Mutating a minibinder against diaminopimelate epimerase

A tyrosine on a strand near the C-terminus of bacterial diaminopimelate epimerase was the landmark of the site studied here. Two helices of a 70-residue minibinder met over its ring, while a binder strand paired with the target backbone further along. All structures and binding effects described here were computed, not measured.

Target sequence: MVFQDNLTLTKITMKIRFVKMQSGGNDFVLIDNRKSLIRDRAKLARKLCLRKFSIGADGFLLLENSKTADFRMRIYNSDGSEAEMCGNGIRCLIKFIYSEKLAAQKEISIETKDAIYYGKYKKELISVRIREPKKVNLNLNLKIKEKKEKVFLINVGVPHTIVFVKNLKKIDVKSLGSLIRYHQQFSPAGTNVDFVRVVNRHALKIRIYERGVEDETFSCGTGATAAAIISYKLGRVKSPVKVFPIFGKPLKIHFDPGLKEIYLEGEAIKVYEGECLLSR

Starting binder: SSYEAAALLRTDRDLRRLIIRAFGAEALENLIELAEDAGRAGNDFDVRAERDGDRERPVFVIRLDDDDDD

Predicted complex (target, then binder):
Amino acid sequence: MVFQDNLTLTKITMKIRFVKMQSGGNDFVLIDNRKSLIRDRAKLARKLCLRKFSIGADGFLLLENSKTADFRMRIYNSDGSEAEMCGNGIRCLIKFIYSEKLAAQKEISIETKDAIYYGKYKKELISVRIREPKKVNLNLNLKIKEKKEKVFLINVGVPHTIVFVKNLKKIDVKSLGSLIRYHQQFSPAGTNVDFVRVVNRHALKIRIYERGVEDETFSCGTGATAAAIISYKLGRVKSPVKVFPIFGKPLKIHFDPGLKEIYLEGEAIKVYEGECLLSR
Amino acid sequence: SSYEAAALLRTDRDLRRLIIRAFGAEALENLIELAEDAGRAGNDFDVRAERDGDRERPVFVIRLDDDDDD
Repeated sequence: MVFQDNLTLTKITMKIRFVKMQSGGNDFVLIDNRKSLIRDRAKLARKLCLRKFSIGADGFLLLENSKTADFRMRIYNSDGSEAEMCGNGIRCLIKFIYSEKLAAQKEISIETKDAIYYGKYKKELISVRIREPKKVNLNLNLKIKEKKEKVFLINVGVPHTIVFVKNLKKIDVKSLGSLIRYHQQFSPAGTNVDFVRVVNRHALKIRIYERGVEDETFSCGTGATAAAIISYKLGRVKSPVKVFPIFGKPLKIHFDPGLKEIYLEGEAIKVYEGECLLSR
Repeated sequence: SSYEAAALLRTDRDLRRLIIRAFGAEALENLIELAEDAGRAGNDFDVRAERDGDRERPVFVIRLDDDDDD
């Protein structure tokens, strides 16, 4: 009698569709995992993201079902660690959802490990809703060494300090940013520091010292949002606001006059799509 | 072979036009790199045109071994 124990076990080849995506130069392998076919997400992230030998990407995005939102995003770094959220990643996921016609409503909700986020898709651009600004202070002078610097405070989920400058190229972002970040006014948590120049009523240029990195970074969605909102409250800009980092593509901030709905708009691009065969 | 797929992506005018139409010119550089990376890793990579209604679309397939041997 031939029984299942006598059958030659063959490796099962799983066929998985993937989409290579990028936003702001941050690239991802995206897989629709709503059928829960992927069991070891961290292992797959390391395998797929390995540059020079595999597909190669900064991260791995999974679309999953949610009990509390329209969809769930999971995101893994290339080393297999799970990230809580990524602004570039969520724009890629939202573009995928709408491009695949998985949603018809104007705004969708995405559960992440961090929180539930809301996004829209229109004319190839993705807008993600930003947390309501809090702890706004438009009347603060900081004593830095022996000089007073006029600064502006806002919290858009994380604390930001805005410093308006005439010449962004001449700012020592690391040094001055560190002095503000560690200033006694903000002890013990500190603050992100955004050096801002108003270009016109719809444009800013920015350089950012990021708390936690403790150095200048190229792009920060919360920094761009913070700068736009403070500049608006000071009557220097109107929605929409383009915020130009010194390097890279601009971000666009949209908001109503009452600041009840604030959106960070950016692009996401499908680079290509393909199939991955995994032998098990 | 994966290196043969890379060669096609570099030289086959119809395949290249199909990819550019579907994804844009930057996709070609990414896909050539993917094919060569697969060859370097000993992974199979295949590229073909498939029918999608009245149009052809490019399909890319990469085979990755599970590293259970670790």

The tyrosine was Y272, and the site extended to the target's K52–I55 loop and the helix bearing K43 and K47. Each candidate carried mutations in the binder and was compared with the template, the best design up to that point.

(1) Carrying V59→N + L64→G, the binder was predicted to bind far more weakly than the template. V59 had only grazed target E275, whereas L64 had packed against target K47, C276 and L278. No reliable complex emerged, plausibly because glycine removed that packing and loosened the strand.

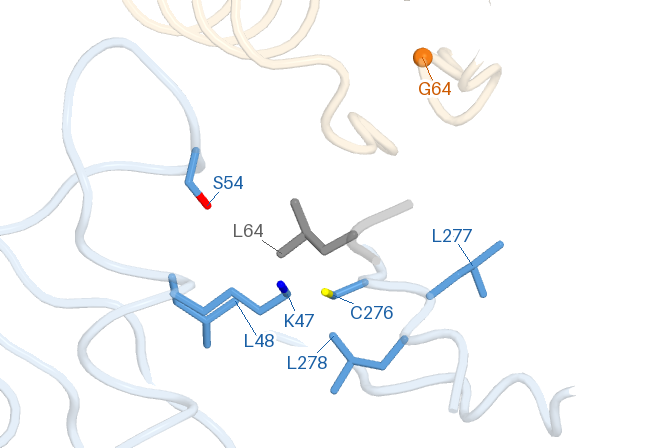
L64→G laid onto the template's pose, with the old side chain gray, the new residue orange and target residues including K47, C276 and L278 blue. Each close-up shows one of several predicted models, with close polar atoms joined by dashes; the text counts only contacts that most of the models share.

(2) F23→L + R63→Y was computed to be unfavorable for binding. F23 had lain against target K270, Y272 and E273, but leucine reached only Y272, while Y63 kept arginine's contact with target L277. Binder R40 also lost its hydrogen bond to the target loop. The smaller side chain at 23 may have covered too little surface.

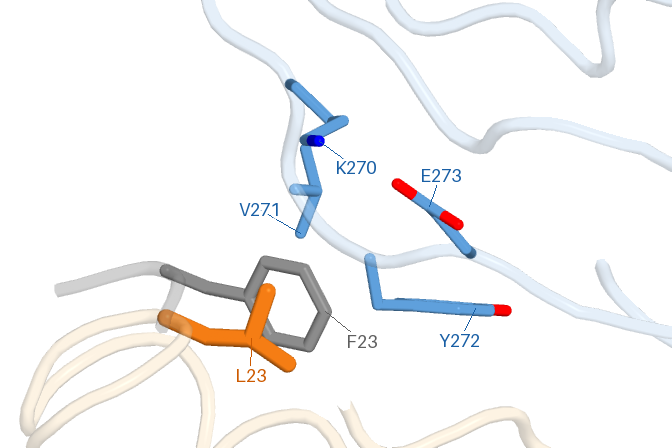
F23→L beside target K270, Y272 and E273.

(3) The V61→I + L64→D variant was expected to bind much more weakly than the template. It could not be placed with confidence. Isoleucine was a conservative replacement against target E275 and L277, so the likelier cause was a carboxylate where leucine had packed against C276 and L278.

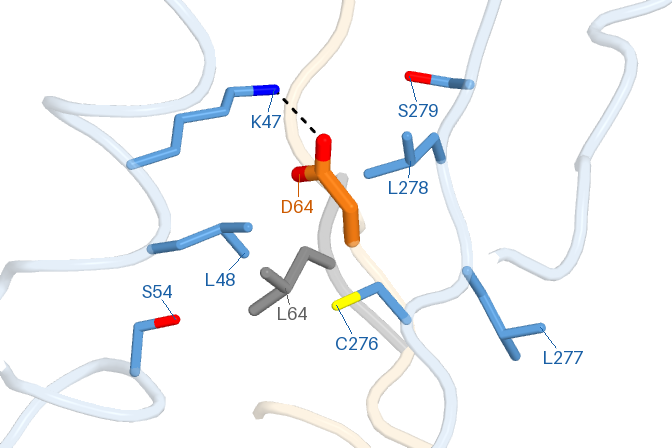
L64→D among target K47, C276 and L278.

(4) The prediction was that L31→H + F60→H greatly weakened binding. L31 had rested on target Y272, and F60 had paired through its backbone with target E275. The model settled on no clear arrangement; either polar ring could have disturbed hydrophobic packing.

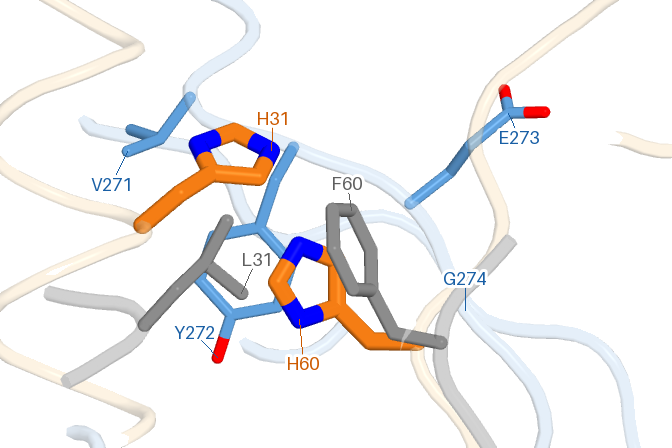
L31→H + F60→H near target Y272, E273 and G274.

(5) Introduced into this binder, A27→L + N30→E was a large setback for predicted binding. A27 had just brushed target V271, and N30 had packed on V271 and Y272. Leucine may have crowded a space suited to alanine, but without a dependable complex this remained conjecture.

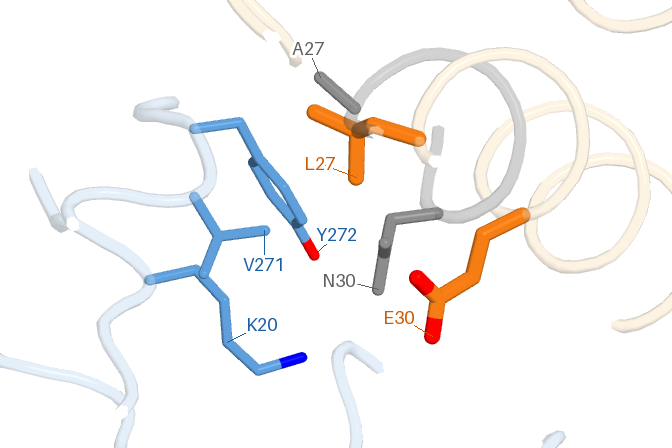
A27→L + N30→E near target K20, V271 and Y272.

(6) With R17→V + I62→L, the modelled interaction roughly matched that of the template, which was retained. Binder position 17 made no lasting target contact in either form. L62 packed on target I55 in place of C276 and kept the backbone hydrogen bonds to E275 and L277, suggesting that either aliphatic shape could support strand pairing.

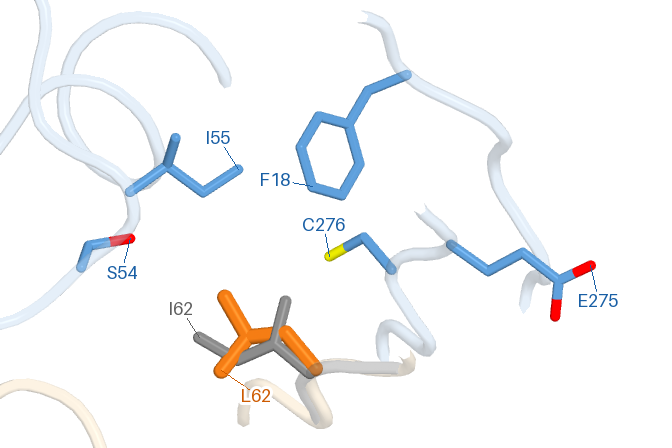
I62→L near target I55, E275 and C276.

(7) F23→W + L34→I was predicted to be unfavorable for binding. Tryptophan retained target Y272 and E273 but lost K270, and I34 kept target I55 but left Y272. Binder N30 also came away from V271 and Y272. New contacts elsewhere apparently did not compensate for the altered helix packing.

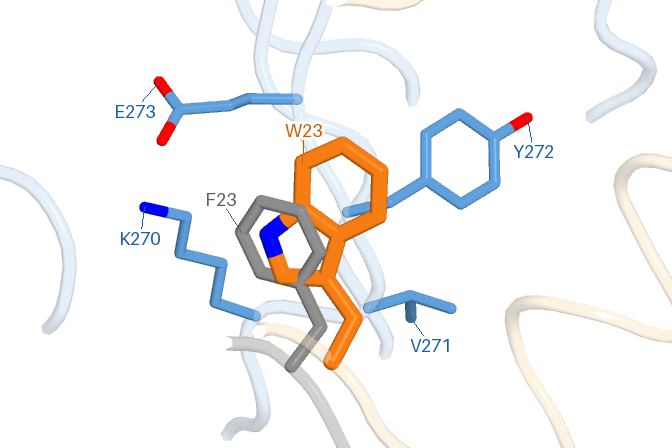
F23→W beside target K270, Y272 and E273.

(8) Far weaker binding than the template's was predicted for F60→K + R63→M. Both positions lay in the pairing strand, where R63 had packed on target L277. No trustworthy complex resulted. Replacing an aromatic ring with a charge may have destabilized the strand, though methionine could not be excluded.

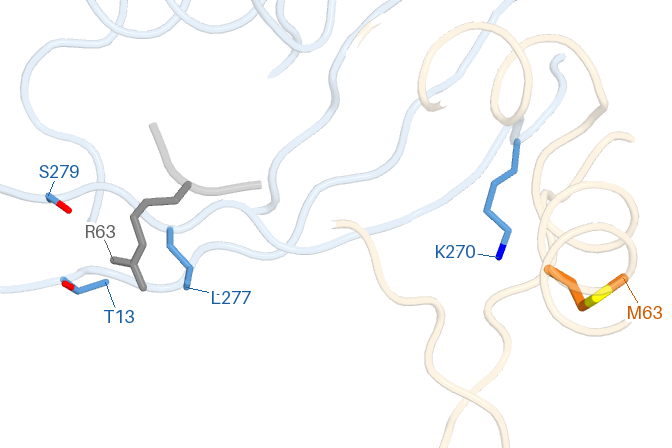
R63→M laid onto the template's pose, near target L277 and S279.

(9) According to the model, D37→K + D66→E weakened binding sharply. D37 had packed on target K52 and F53, and D66 had formed a salt bridge with target K43. The candidate's placement was uncertain. Since glutamate preserved the charge at 66, repulsion between the new lysine and target K52 was the more obvious suspect.

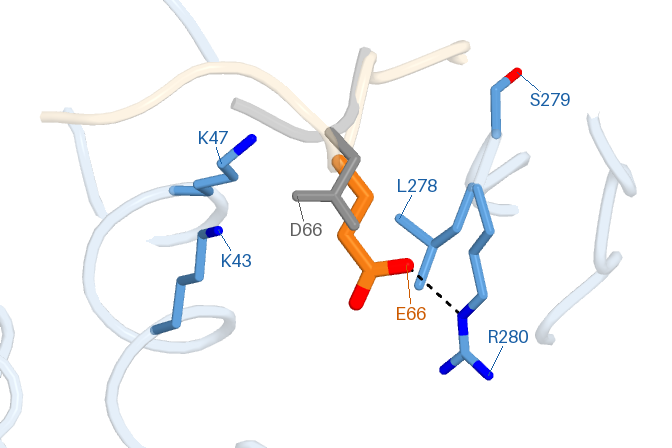
D66→E near target K43, K47 and S279.

(10) N30→Q + V59→N proved about neutral for predicted binding, and the template stood. Q30 kept the packing on target V271 and Y272 and hydrogen-bonded to target K20, while N59 hydrogen-bonded to target E275. These bonds may merely have replaced bonds to water. The tolerance of V59→N pointed to L64→G as the problem in candidate 1.

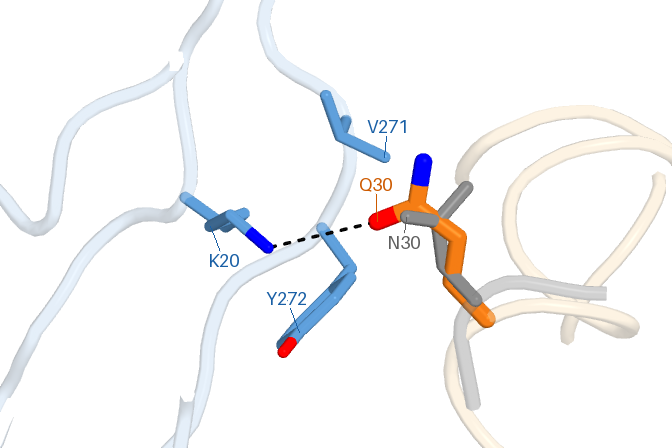
N30→Q near target K20, V271 and Y272.

(11) Carrying I62→L + L64→N, the binder was computed to interact far more weakly than the template. No convincing complex formed. As I62→L had been tolerated in candidate 6, the loss probably arose at 64, where asparagine, like glycine and aspartate, lacked a hydrophobic surface for target C276 and L278.

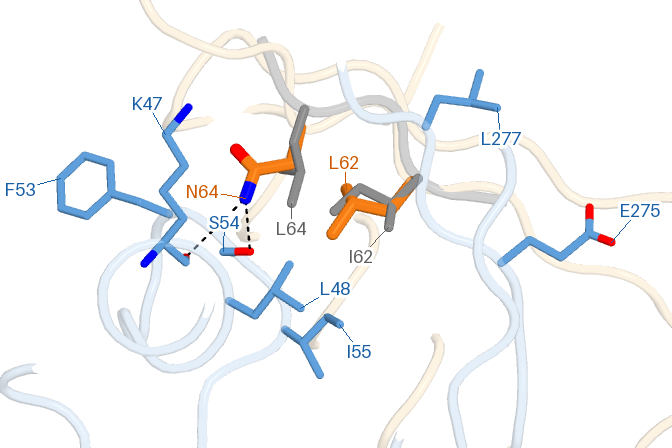
I62→L + L64→N near target K47, I55 and L277.

(12) D37→Q + R40→M was highly unfavorable for modelled binding. Both original residues had packed on target F53, and R40 had hydrogen-bonded to the backbone of target K52. Methionine could not donate that bond, and glutamine might have been too long, but the model gave no firm structure with which to distinguish these explanations.

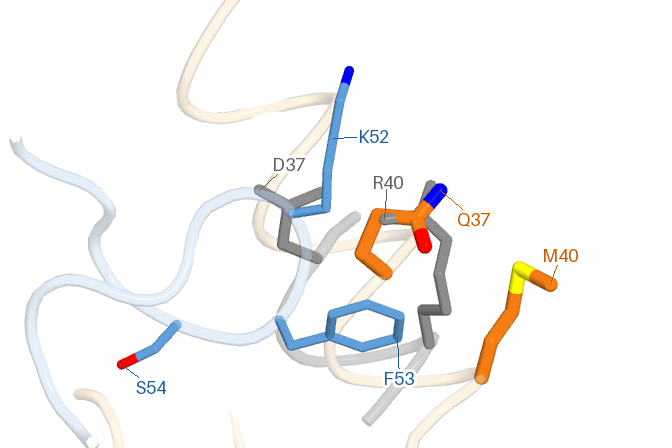
D37→Q + R40→M beside target K52, F53 and S54.

(13) The I62→L + R63→P variant was expected to bind much less well than the template. It could not be positioned reliably. Proline lacks an amide hydrogen and restricts the backbone, so it probably distorted the strand between positions 62 and 64, both of which had hydrogen-bonded to target L277.

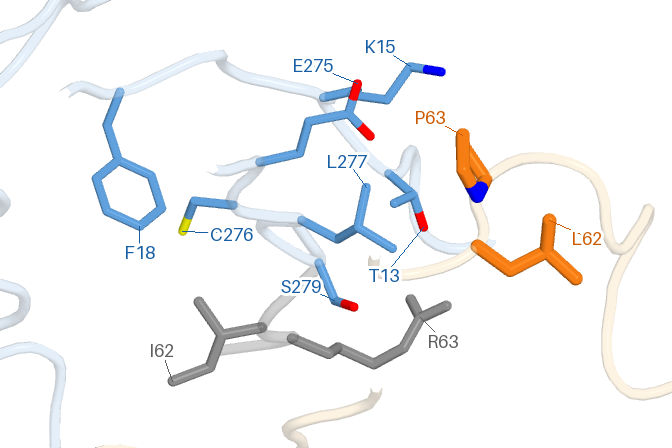
I62→L + R63→P laid onto the template's pose, near target E275, C276 and L277.

(14) The calculation suggested that D65→S + D66→Y weakened binding. S65 preserved the backbone hydrogen bond to target K47. Y66 packed on target K43, L278 and R280 but gave up the salt bridge with K43, and binder L64 lost contact with K47. An acid seemed to suit this lysine-rich patch better than a ring.

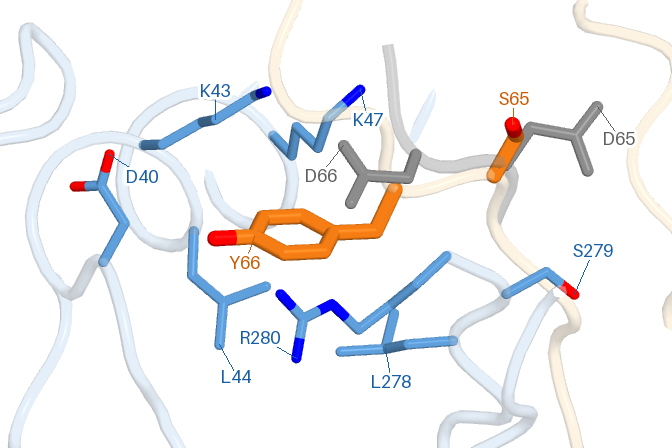
D65→S + D66→Y near target K43, K47, L278 and R280.

(15) Introduced into this binder, F23→Y + N30→E improved predicted binding, and the candidate became the template. Y23 kept an aromatic ring on target Y272 and E273, though it left K270. E30 retained V271 and Y272 and formed a salt bridge with target K20, despite lying near target D27. Charge pairing was a plausible benefit, but neither mutation was tested alone. The result also cast suspicion on A27→L in candidate 5.

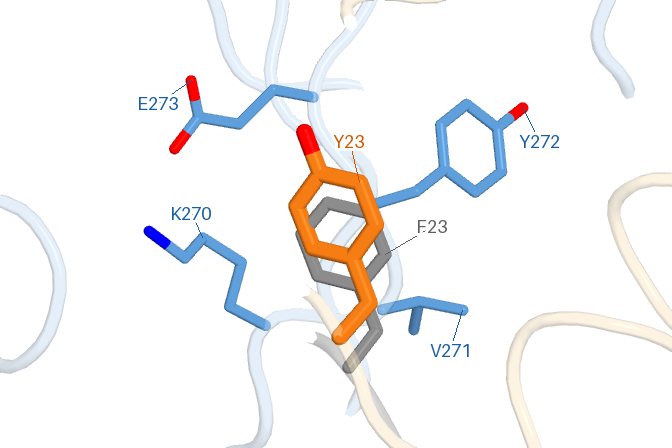
F23→Y beside target K270, Y272 and E273.

(16) With R57→N + F60→L, the predicted interaction was far weaker than that of the new template. R57 had formed a salt bridge with target E273, which asparagine scarcely reached. L60 still packed on target Y272 and paired with E275, but lost the backbone hydrogen bond to E273. Binder R40 also left target K52 and F53, suggesting that the disturbance spread across the interface.

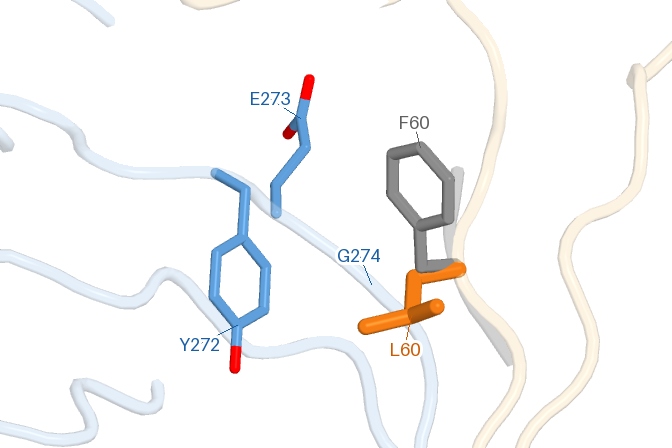
F60→L near target Y272, E273 and G274.

(17) D37→N + F45→M was computed to be favorable for binding, and both mutations were kept. In the template, D37 had packed only on target K52; asparagine packed on K52, F53 and S54 and hydrogen-bonded to the S54 backbone. A short, neutral amide may have fitted this loop better. Position 45 had no persistent target contact before or after, but an indirect effect remained possible.

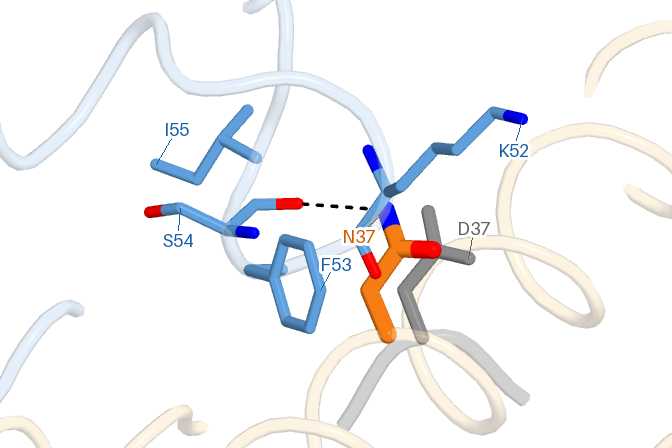
D37→N beside target K52, F53 and S54.

The best design was candidate 17, which carried F23→Y + N30→E + D37→N + F45→M and was predicted to bind far better than the starting binder, with a confidently modelled interface.

Final binder: SSYEAAALLRTDRDLRRLIIRAYGAEALEELIELAENAGRAGNDMDVRAERDGDRERPVFVIRLDDDDDD

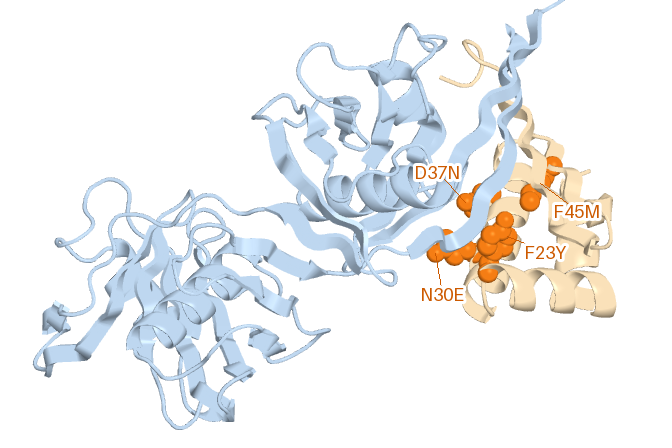
The final complex, with the target pale blue, the binder pale orange and side chains that differ from the start as orange spheres.

Because mutations came in pairs, the preferences at single positions remained inferences. Around target V271 and Y272, the predictions favored tyrosine or phenylalanine at binder position 23, a small residue at 27, leucines at 31 and 34, and glutamate at 30 facing target K20. Against the target's K52–I55 loop, they favored asparagine at 37 and arginine at 40, each hydrogen-bonded to the backbone. Along target E275–L278, they favored an unbroken binder strand with phenylalanine at 60, isoleucine or leucine at 62 and leucine at 64, followed by an acidic tail near target K43. They argued against glycine or polar residues at 64, proline at 63, replacement of F60, lysine at 37 and loss of the acid at 66.